A nanobody against a DnaD domain protein

The starting design is a nanobody of 118 residues, seated against the amino-terminal helices and loops of a DnaD domain protein from Eubacteriales. All structures and binding effects described here are computed predictions, and none has been measured.

Target sequence: MYSKVIEFYLKKINSTASFSEVKLIDSYIDEMEEDLIIEAMNITIKNNKANTRYATRYIKAILDNWLNENITTLKQYRSKGGEQNARDEPTKRSFKKGYGTKI

Starting nanobody: QVQLQESGGGLVQAGGSLRLSCAASGYTFSIIITGWYRQAPGKEREFVAAILSSGSTHYADSVKGRFTISRDNAKNTVYLQMNSLKPEDTAVYYCAALARIRGSYLYWGQGTQVTVSS

Predicted complex (target, then binder):
């Protein structure tokens, strides 16, 4: 079975990825358009995170931010400002759930 | 379901060669990637090599130039040709495949022992 997402990921992002990392990336194919997942990988390359030990986590943070904003297609991404929203690197805002909780 | 059956392990002298085989059965058309991992006693399981549906291959640095992964699509079998074997290649070698059926599932073979004597 051919997967352009997994082919791109192993070739451009993480050539020795564990199968758990491959499985994680593959899980997003059920949630969003493949071309949008590849766009997150292009952002990762542009920000010099490819071929680092953080590459997969960096991609995951981008994809999770887009899912949280209901962005699941490349068309939606581009209509919401594209490159500017793509500069929304992994931030601690979604990690800071505790300070946003009220009693 | 995908089942993986490994073969070809054994005892070999340093500098020798072995070829491992991983025969896949079941929903083999759903396999995205097949590869080999190995585990030496007291060590973590480590990546060795992988082959994608496109035929693209990937190798751990420790085996580049010595090991070759290949596939025979007619037999649903992936091979690991291991040349110039060293004692540090001694491990249990596991075949693994990631398949997309209704989601991604990781399948493992039971392992085959490779022992390289000095």
């Amino acid at each position: 079975m051919y997967s352009k997402v997994i082919e791109f990921y192993l070739k451009k992002i993480n050539s020795t990825a564990s199968f758990s990392e491959v499985k994680l990336i593959d899980s997003y194919i059920d949630e969003m358009e493949e071309d949008l997942i590849i766009e997150a990988m292009n952002i990762t390359i542009k920000n010099n995170k490819a071929n680092t030990r953080y590459a997969t986590r960096y991609i995951k943070a981008i994809l999770d931010n887009w899912l949280n904003e209901n962005i699941t297609t490349l068309k939606q991404y581009r209509s919401k400002g594209g490159e500017q929203n793509a500069r929304d690197e992994p931030t601690k805002r979604s990690f800071k759930k505790g300070y946003g909780t009220k009693i | 379901q995908v089942q993986l059956q490994e073969s070809g392990g054994g005892l070999v002298q340093a500098g020798g060669s072995l070829r491992l085989s991983c025969a896949a059965s079941g929903y083999t058309f759903s396999i995205i990637i097949t590869g080999w991992y190995r585990q030496a006693p007291g060590k973590e399981r480590e990546f060795v090599a992988a082959i994608l549906s496109s035929g693209s291959t990937h190798y751990a640095d420790s085996v580049k130039g010595r090991f070759t992964i290949s596939r025979d699509n007619a037999k649903n079998t992936v091979y690991l040709q291991m040349n110039s074997l060293k004692p540090e290649d001694t491990a249990v070698y596991y075949c693994a495949a990631l398949a997309r059926i209704r989601g991604s599932y990781l399948y493992w073979g039971q392992g085959t022992q490779v022992t390289v004597s000095s």

Residues are numbered sequentially along each chain, without an antibody numbering scheme. The target's Phe19 lies among the binder's Ile33, Tyr37, Ala96 and Leu106, while its Met1 is hydrogen bonded to the first two binding loops, CDR1 and CDR2. CDR2 also covers target Glu7 and Leu10, and CDR3 follows the target helix from Val22 to Asp30. Each mutant is compared with its parent sequence, the best design up to that point.

The first mutant has phenylalanine in place of Leu52, a CDR2 residue that rests against target Glu7 and Leu10. It is predicted to bind far less avidly than the parent sequence. No reliable binding geometry emerges, possibly because a rigid ring cannot fit against the helix as the branched leucine does.

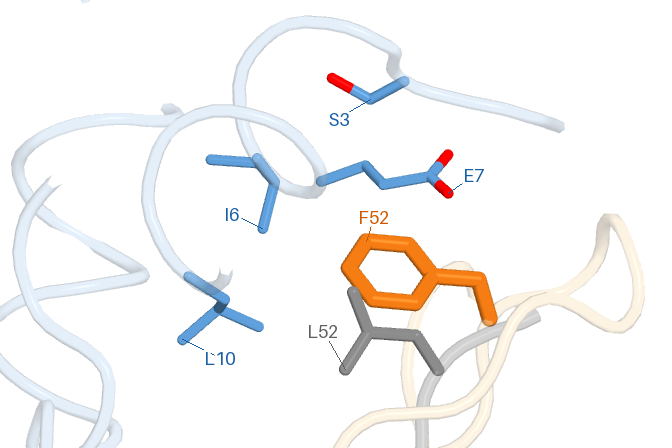
Phenylalanine in place of Leu52 near target Glu7 and Leu10, with the old side chain gray, the new one orange and target residues blue. These views use one predicted model apiece and draw its polar contacts as dashes; a bond that most other predictions lack is treated as absent in the text.

Arginine in place of Gly103 alters a CDR3 position that only grazes target Asp30. Predicted affinity decreases. The arginine forms no salt bridge with Asp30. Elsewhere, binder Ser56 gains a hydrogen bond to target Glu7, but the backbone bonds from Ile31 to target Met1 and from Ser54 to Glu7 are lost, as is the packing of Arg100 against Met1.

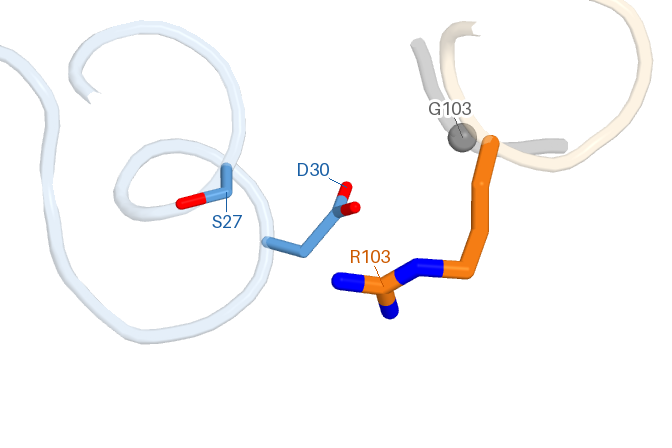
Arginine in place of Gly103, with target Ser27 and Asp30.

The next mutant carries histidine in place of Thr34, a CDR1 residue at the fringe of target Phe19. In a word, the prediction is worse. Histidine makes no more of that contact, and binder Phe47 shifts from target Thr16 to Phe19. Despite gains elsewhere, the same Ile31 and Ser54 backbone bonds disappear, suggesting an indirect disturbance of the loops.

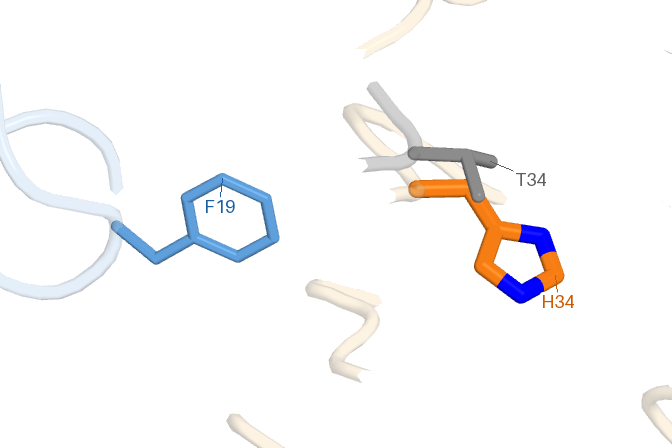
Histidine in place of Thr34, with target Phe19.

Phenylalanine in place of Ala97 enlarges a CDR3 residue that also has little contact with target Phe19. Modelled binding is diminished. The ring adds no real packing, and again the binder's Ile31 and Ser54 backbone bonds give way as Ser56 bonds to target Glu7. This recurring pattern may reflect a general reseating of the binder.

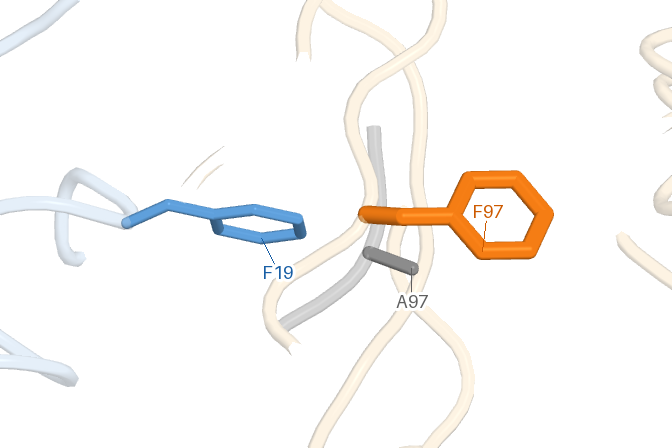
Phenylalanine in place of Ala97, with target Phe19.

A triple mutant has tyrosine in place of Ile33, isoleucine in place of Gly35 and tryptophan in place of Ser53. Ile33 lies against target Phe19, Gly35 skirts it, and Ser53 hydrogen bonds to the backbone of target Met1. The combination is predicted to strongly disfavor complex formation. No dependable pose is found. Crowding is plausible, since every replacement is larger, but no single mutation can be blamed.

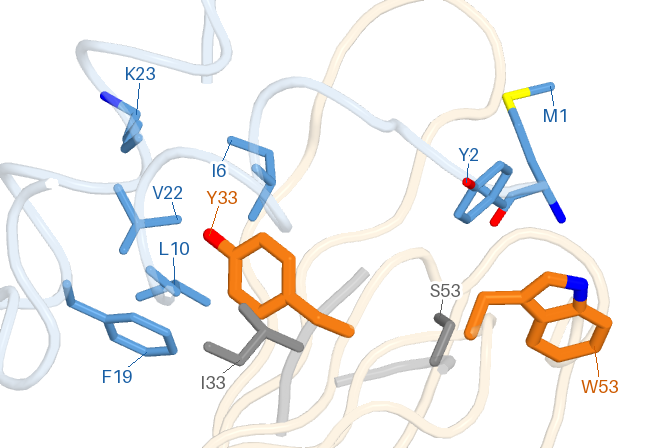
Tyrosine in place of Ile33 and tryptophan in place of Ser53, with target Met1, Tyr2 and Phe19.

Another mutant combines tyrosine in place of Phe29, glycine in place of Leu52 and aspartate in place of Ala97. The original residues, respectively, bond to target Met1 through the backbone, cover Glu7 and Leu10, and brush Phe19. This variant is expected to bind far less avidly than the parent sequence. It cannot be placed with confidence. Loss of the leucine's nonpolar surface could contribute, as could a charge near Phe19.

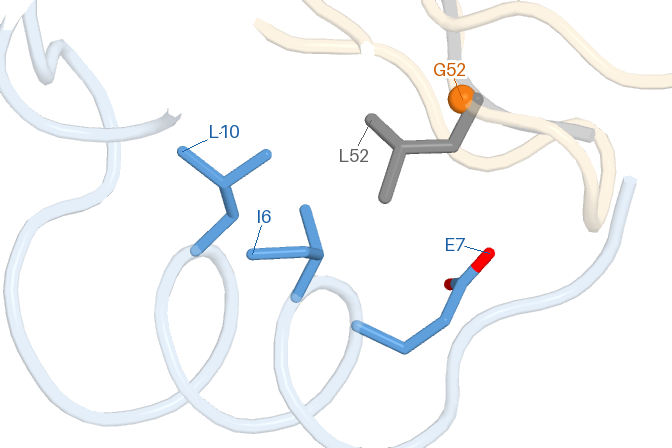
Glycine in place of Leu52, laid onto the parent's pose beside target Ile6, Glu7 and Leu10.

Lysine in place of Leu52 puts a positive charge at the position that meets target Glu7 and Leu10. Computed affinity decreases sharply, and no well-defined complex results. Any attraction to the glutamate apparently fails to make up for leucine's hydrophobic fit.

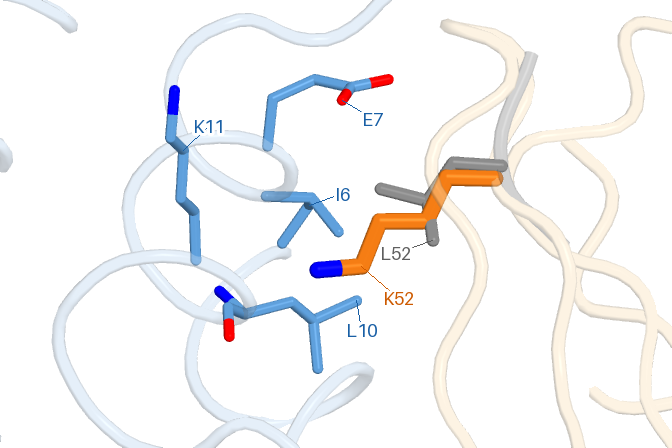
Lysine in place of Leu52, laid onto the parent's pose beside target Glu7, Leu10 and Lys11.

Phenylalanine in place of Ser30, together with tyrosine in place of both Ser54 and Ser104, changes one serine in each loop. Ser30 lies at the edge of target Met1, Ser54 bonds to Glu7 through backbone and side chain, and Ser104 bonds to Asp26. The prediction, in short, is much worse. The model settles on no convincing arrangement. The rings may be too large for sites where a short hydroxyl group meets a carboxylate, although the three effects cannot be told apart.

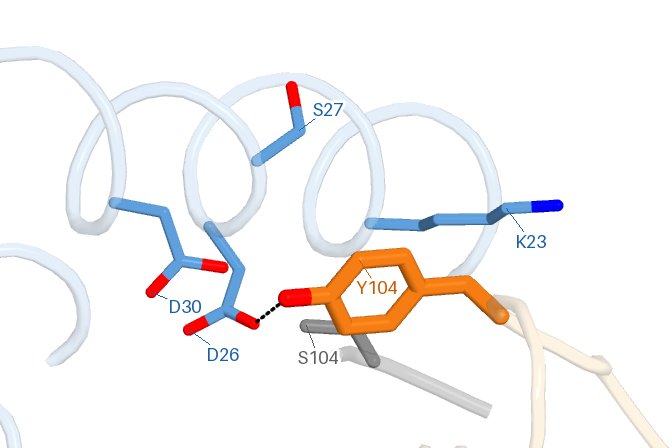
Tyrosine in place of Ser104, with target Lys23, Asp26, Ser27 and Asp30.

The next mutant has leucine in place of Ile32, threonine in place of Ser53 and arginine in place of Gly103. Ile32 contacts target Ile6, Ser53 both touches and hydrogen bonds to Met1, and Gly103 grazes Asp30. Predicted binding is enhanced, and this becomes the parent sequence. Leu32 reaches target Met1 as well as Ile6, and Thr53 keeps the serine's contacts while adding target Tyr2. Arg103 finds no steady partner, and CDR3 loses some contacts, including the salt bridge from Arg100 to target Asp30. Since Arg103 alone is unfavorable, the gain probably comes from closer packing around the target's amino terminus, though the shares of Leu32 and Thr53 cannot be separated.

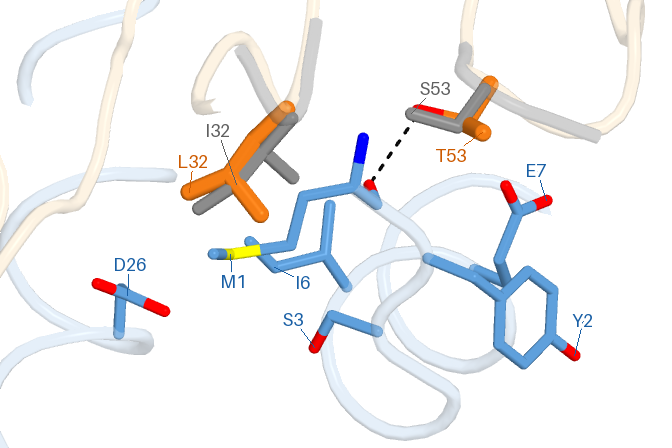
Leucine in place of Ile32 and threonine in place of Ser53, with target Met1, Tyr2 and Ile6.

Serine in place of Phe29 removes a ring from a CDR1 residue whose only link to the target is a hydrogen bond between its backbone and that of Met1. Relative to the parent sequence, the mutation is predicted to favor complex formation, and it is carried forward. The backbone bond persists and nothing new appears, so the contacts do not explain the gain. A small polar residue may simply suit the conformation of the loop.

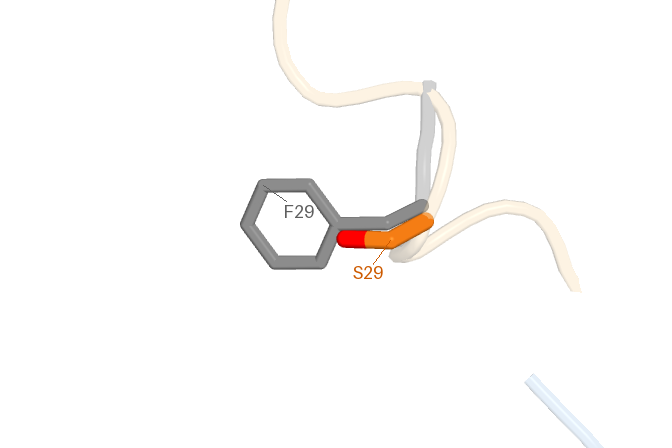
Serine in place of Phe29, with no target residue near enough to be drawn.

Asparagine in place of Ile31 changes the other CDR1 residue that pairs its backbone with target Met1. The variant is expected to bind far less avidly than the parent sequence. Its position on the target becomes uncertain. Although the bond belongs to the main chain, the branched, nonpolar isoleucine may help hold the loop in the shape needed to make it.

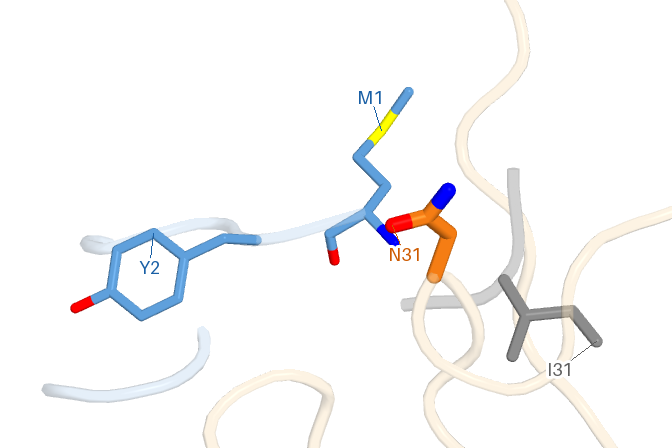
Asparagine in place of Ile31, laid onto the parent's pose beside target Met1 and Tyr2.

Methionine in place of Ser29 puts a long, flexible side chain on a residue that bonds to target Met1 through its backbone. Modelled affinity decreases steeply, and no trustworthy complex is obtained. Like the earlier phenylalanine, methionine is larger and more hydrophobic than serine, properties that appear unwelcome at this point in the loop.

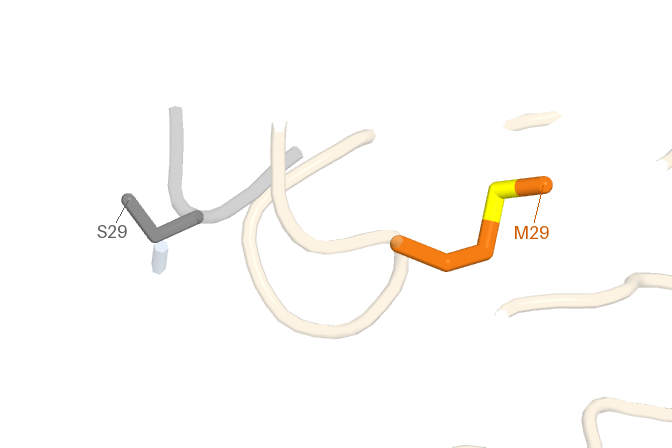
Methionine in place of Ser29, laid onto the parent's pose, with no target residue close enough to show.

Leucine in place of Thr53 alters the CDR2 residue that hydrogen bonds to the backbone of target Met1 and rests against Met1 and Tyr2. Put briefly, the computed result is far worse. Leucine still touches Met1 but has no hydroxyl to bond with it, and the Tyr2 contact passes to binder Ser54. The backbone bonds from binder Ser29 and Ile31 to Met1, and from Ser54 to target Glu7, also vanish. The small hydroxyl side chain seems to support a whole network of hydrogen bonds.

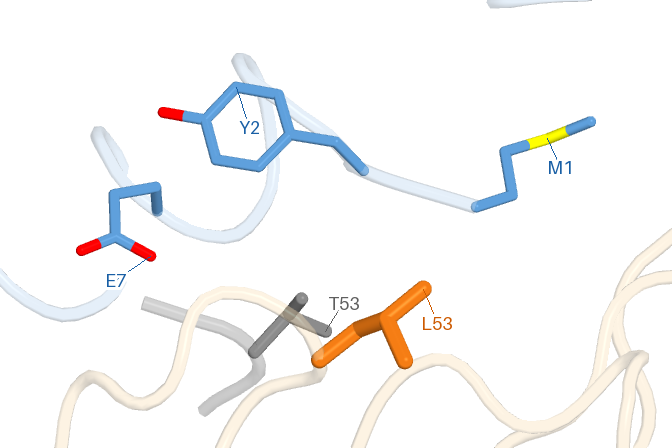
Leucine in place of Thr53, with target Met1, Tyr2 and Glu7.

Serine in place of Ala97 adds a hydroxyl at the margin of target Phe19. Predicted binding is preserved at about the same level, and the parent sequence keeps its alanine. The serine is just as peripheral to Phe19. Set beside the phenylalanine mutant, this suggests that the position tolerates a small side chain more readily than a bulky one.

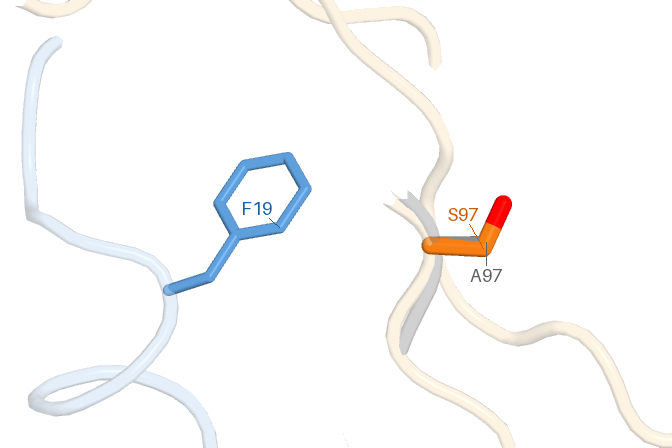
Serine in place of Ala97, with target Phe19.

Tyrosine in place of Leu52 brings a ring and a hydroxyl to the site facing target Glu7 and Leu10. In the model, this strongly disfavors complex formation, and no clear binding mode remains. Tyrosine could in principle bond to the glutamate, but it fares as phenylalanine and lysine do. The site probably selects for both the shape and the nonpolar character of leucine.

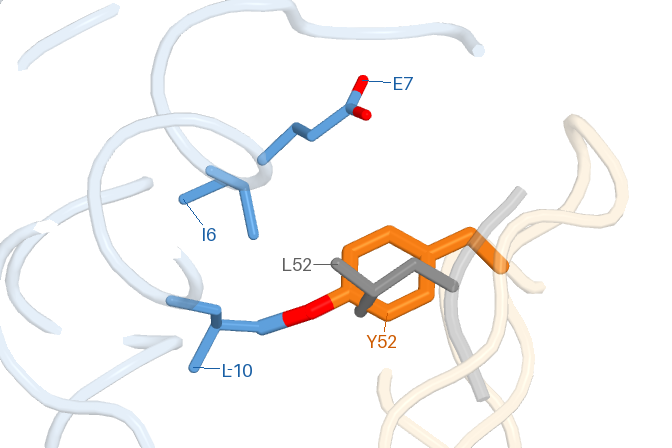
Tyrosine in place of Leu52, with target Ile6, Glu7 and Leu10.

Isoleucine in place of Ser29 sets a branched hydrocarbon beside the backbone bond to target Met1. This variant is predicted to bind far less avidly than the parent sequence. It yields no reliable structure from which to read contacts. Serine has now outperformed three larger hydrophobic residues here, which points to a preference arising within the loop itself.

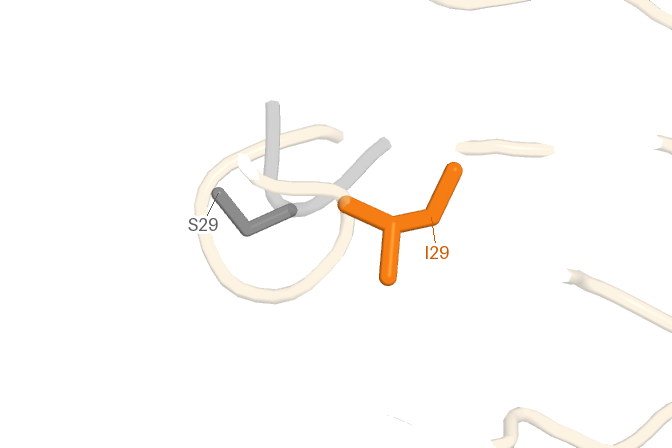
Isoleucine in place of Ser29, with no target residue within drawing range.

Leucine in place of Ile33 moves the branch point of a CDR1 side chain that lies against target Phe19. Computed affinity increases, and the mutant becomes the parent sequence. Leu33 keeps the Phe19 contact, while the binder's framework residues Tyr37 and Trp108 now meet target Ile103. The two isomers have the same size and similar hydrophobicity, so the likely cause is shape, with leucine letting the framework settle closer to the target.

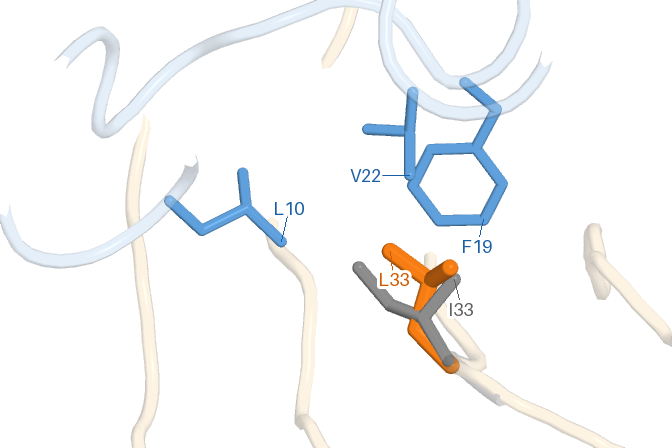
Leucine in place of Ile33, with target Leu10, Phe19 and Val22.

Tyrosine in place of Leu98 changes a CDR3 residue seated on target Val22 and Lys23. The predicted verdict is much worse. Tyrosine leaves Val22, keeps Lys23, and reaches target Ile6 and Asp26, hydrogen bonding to the latter. Binder Leu32 and Leu33 also gain contacts. However, Ile31 loses its backbone bond to target Met1, Tyr37 parts from target Ile103, and Phe47 from target Phe19. The larger ring may pry the binder out of position, at a cost that the new contacts do not repay.

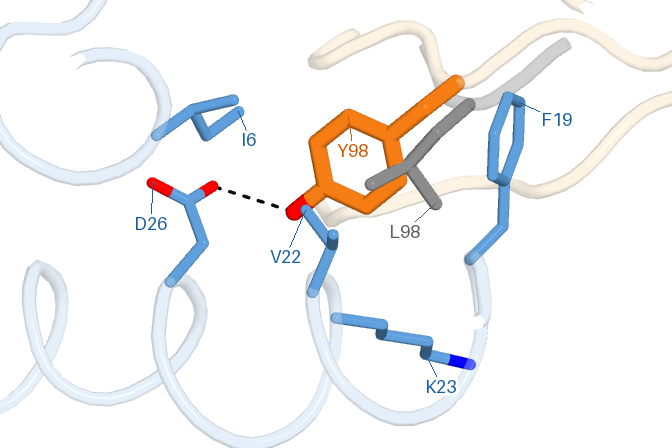
Tyrosine in place of Leu98, with target Ile6, Val22, Lys23 and Asp26.

Tyrosine in place of Ser54, this time alone, alters the CDR2 residue that holds target Glu7 through both backbone and side chain. Modelled binding is diminished. The ring lies against target Tyr2, but the bonds to Glu7 are gone. The neighboring Thr53 loses its bond to target Met1 and its contact with Tyr2, and binder Phe47 leaves target Phe19. Aromatic packing appears a poor exchange for the close polar fit of serine.

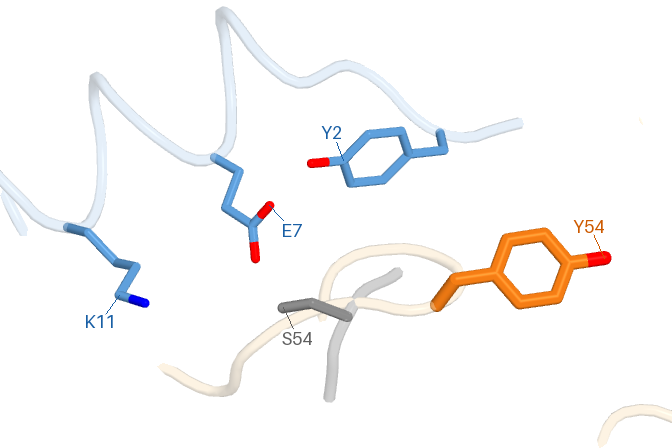
Tyrosine in place of Ser54, with target Tyr2, Glu7 and Lys11.

The best design has serine in place of Phe29, leucine in place of both Ile32 and Ile33, threonine in place of Ser53 and arginine in place of Gly103. It is predicted to bind far better than the starting nanobody, and its interface is modelled with confidence.

Final nanobody: QVQLQESGGGLVQAGGSLRLSCAASGYTSSILLTGWYRQAPGKEREFVAAILTSGSTHYADSVKGRFTISRDNAKNTVYLQMNSLKPEDTAVYYCAALARIRRSYLYWGQGTQVTVSS

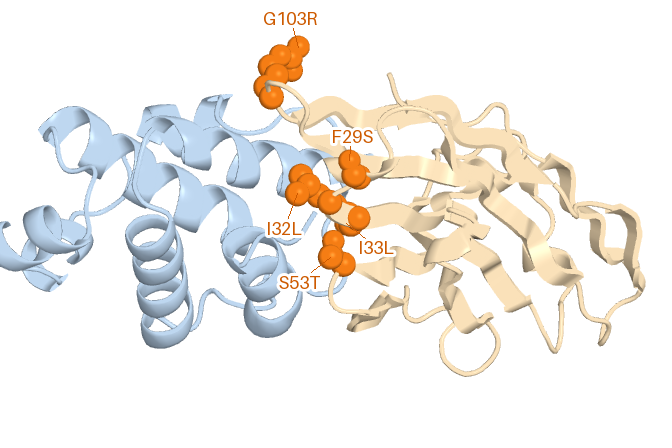
The whole final complex, with the target pale blue, the binder pale orange and the side chains that differ from the start as orange spheres.

The predictions favor a binder that grips the target's amino terminus with hydrogen bonds and close packing. Binder positions 29 and 31 hold target Met1 through their backbones, yet their side chains matter: serine is preferred to larger hydrophobic residues at 29, and isoleucine to asparagine at 31. Leu32 covers target Met1 and Ile6. Small hydroxyl side chains suit positions 53 and 54, with threonine bonding to target Met1 and serine to Glu7.

Against the helices, the predictions favor leucine at binder position 52 on target Glu7 and Leu10, at 33 on Phe19, and at 98 on Val22 and Lys23. The binder's Tyr37, Phe47, Ala50, Ala96 and Leu106 complete the enclosure of Phe19, while its Arg100 and Ser104 engage target Asp26, though none of these is varied alone. Binder Arg103 shows no benefit of its own and ends up near the like charge of target Lys23. The main things to avoid are a positive charge at binder position 52, the loss of the short hydroxyl side chains in CDR2, and added bulk, since every mutant that introduces an aromatic ring is predicted to bind less well than its parent.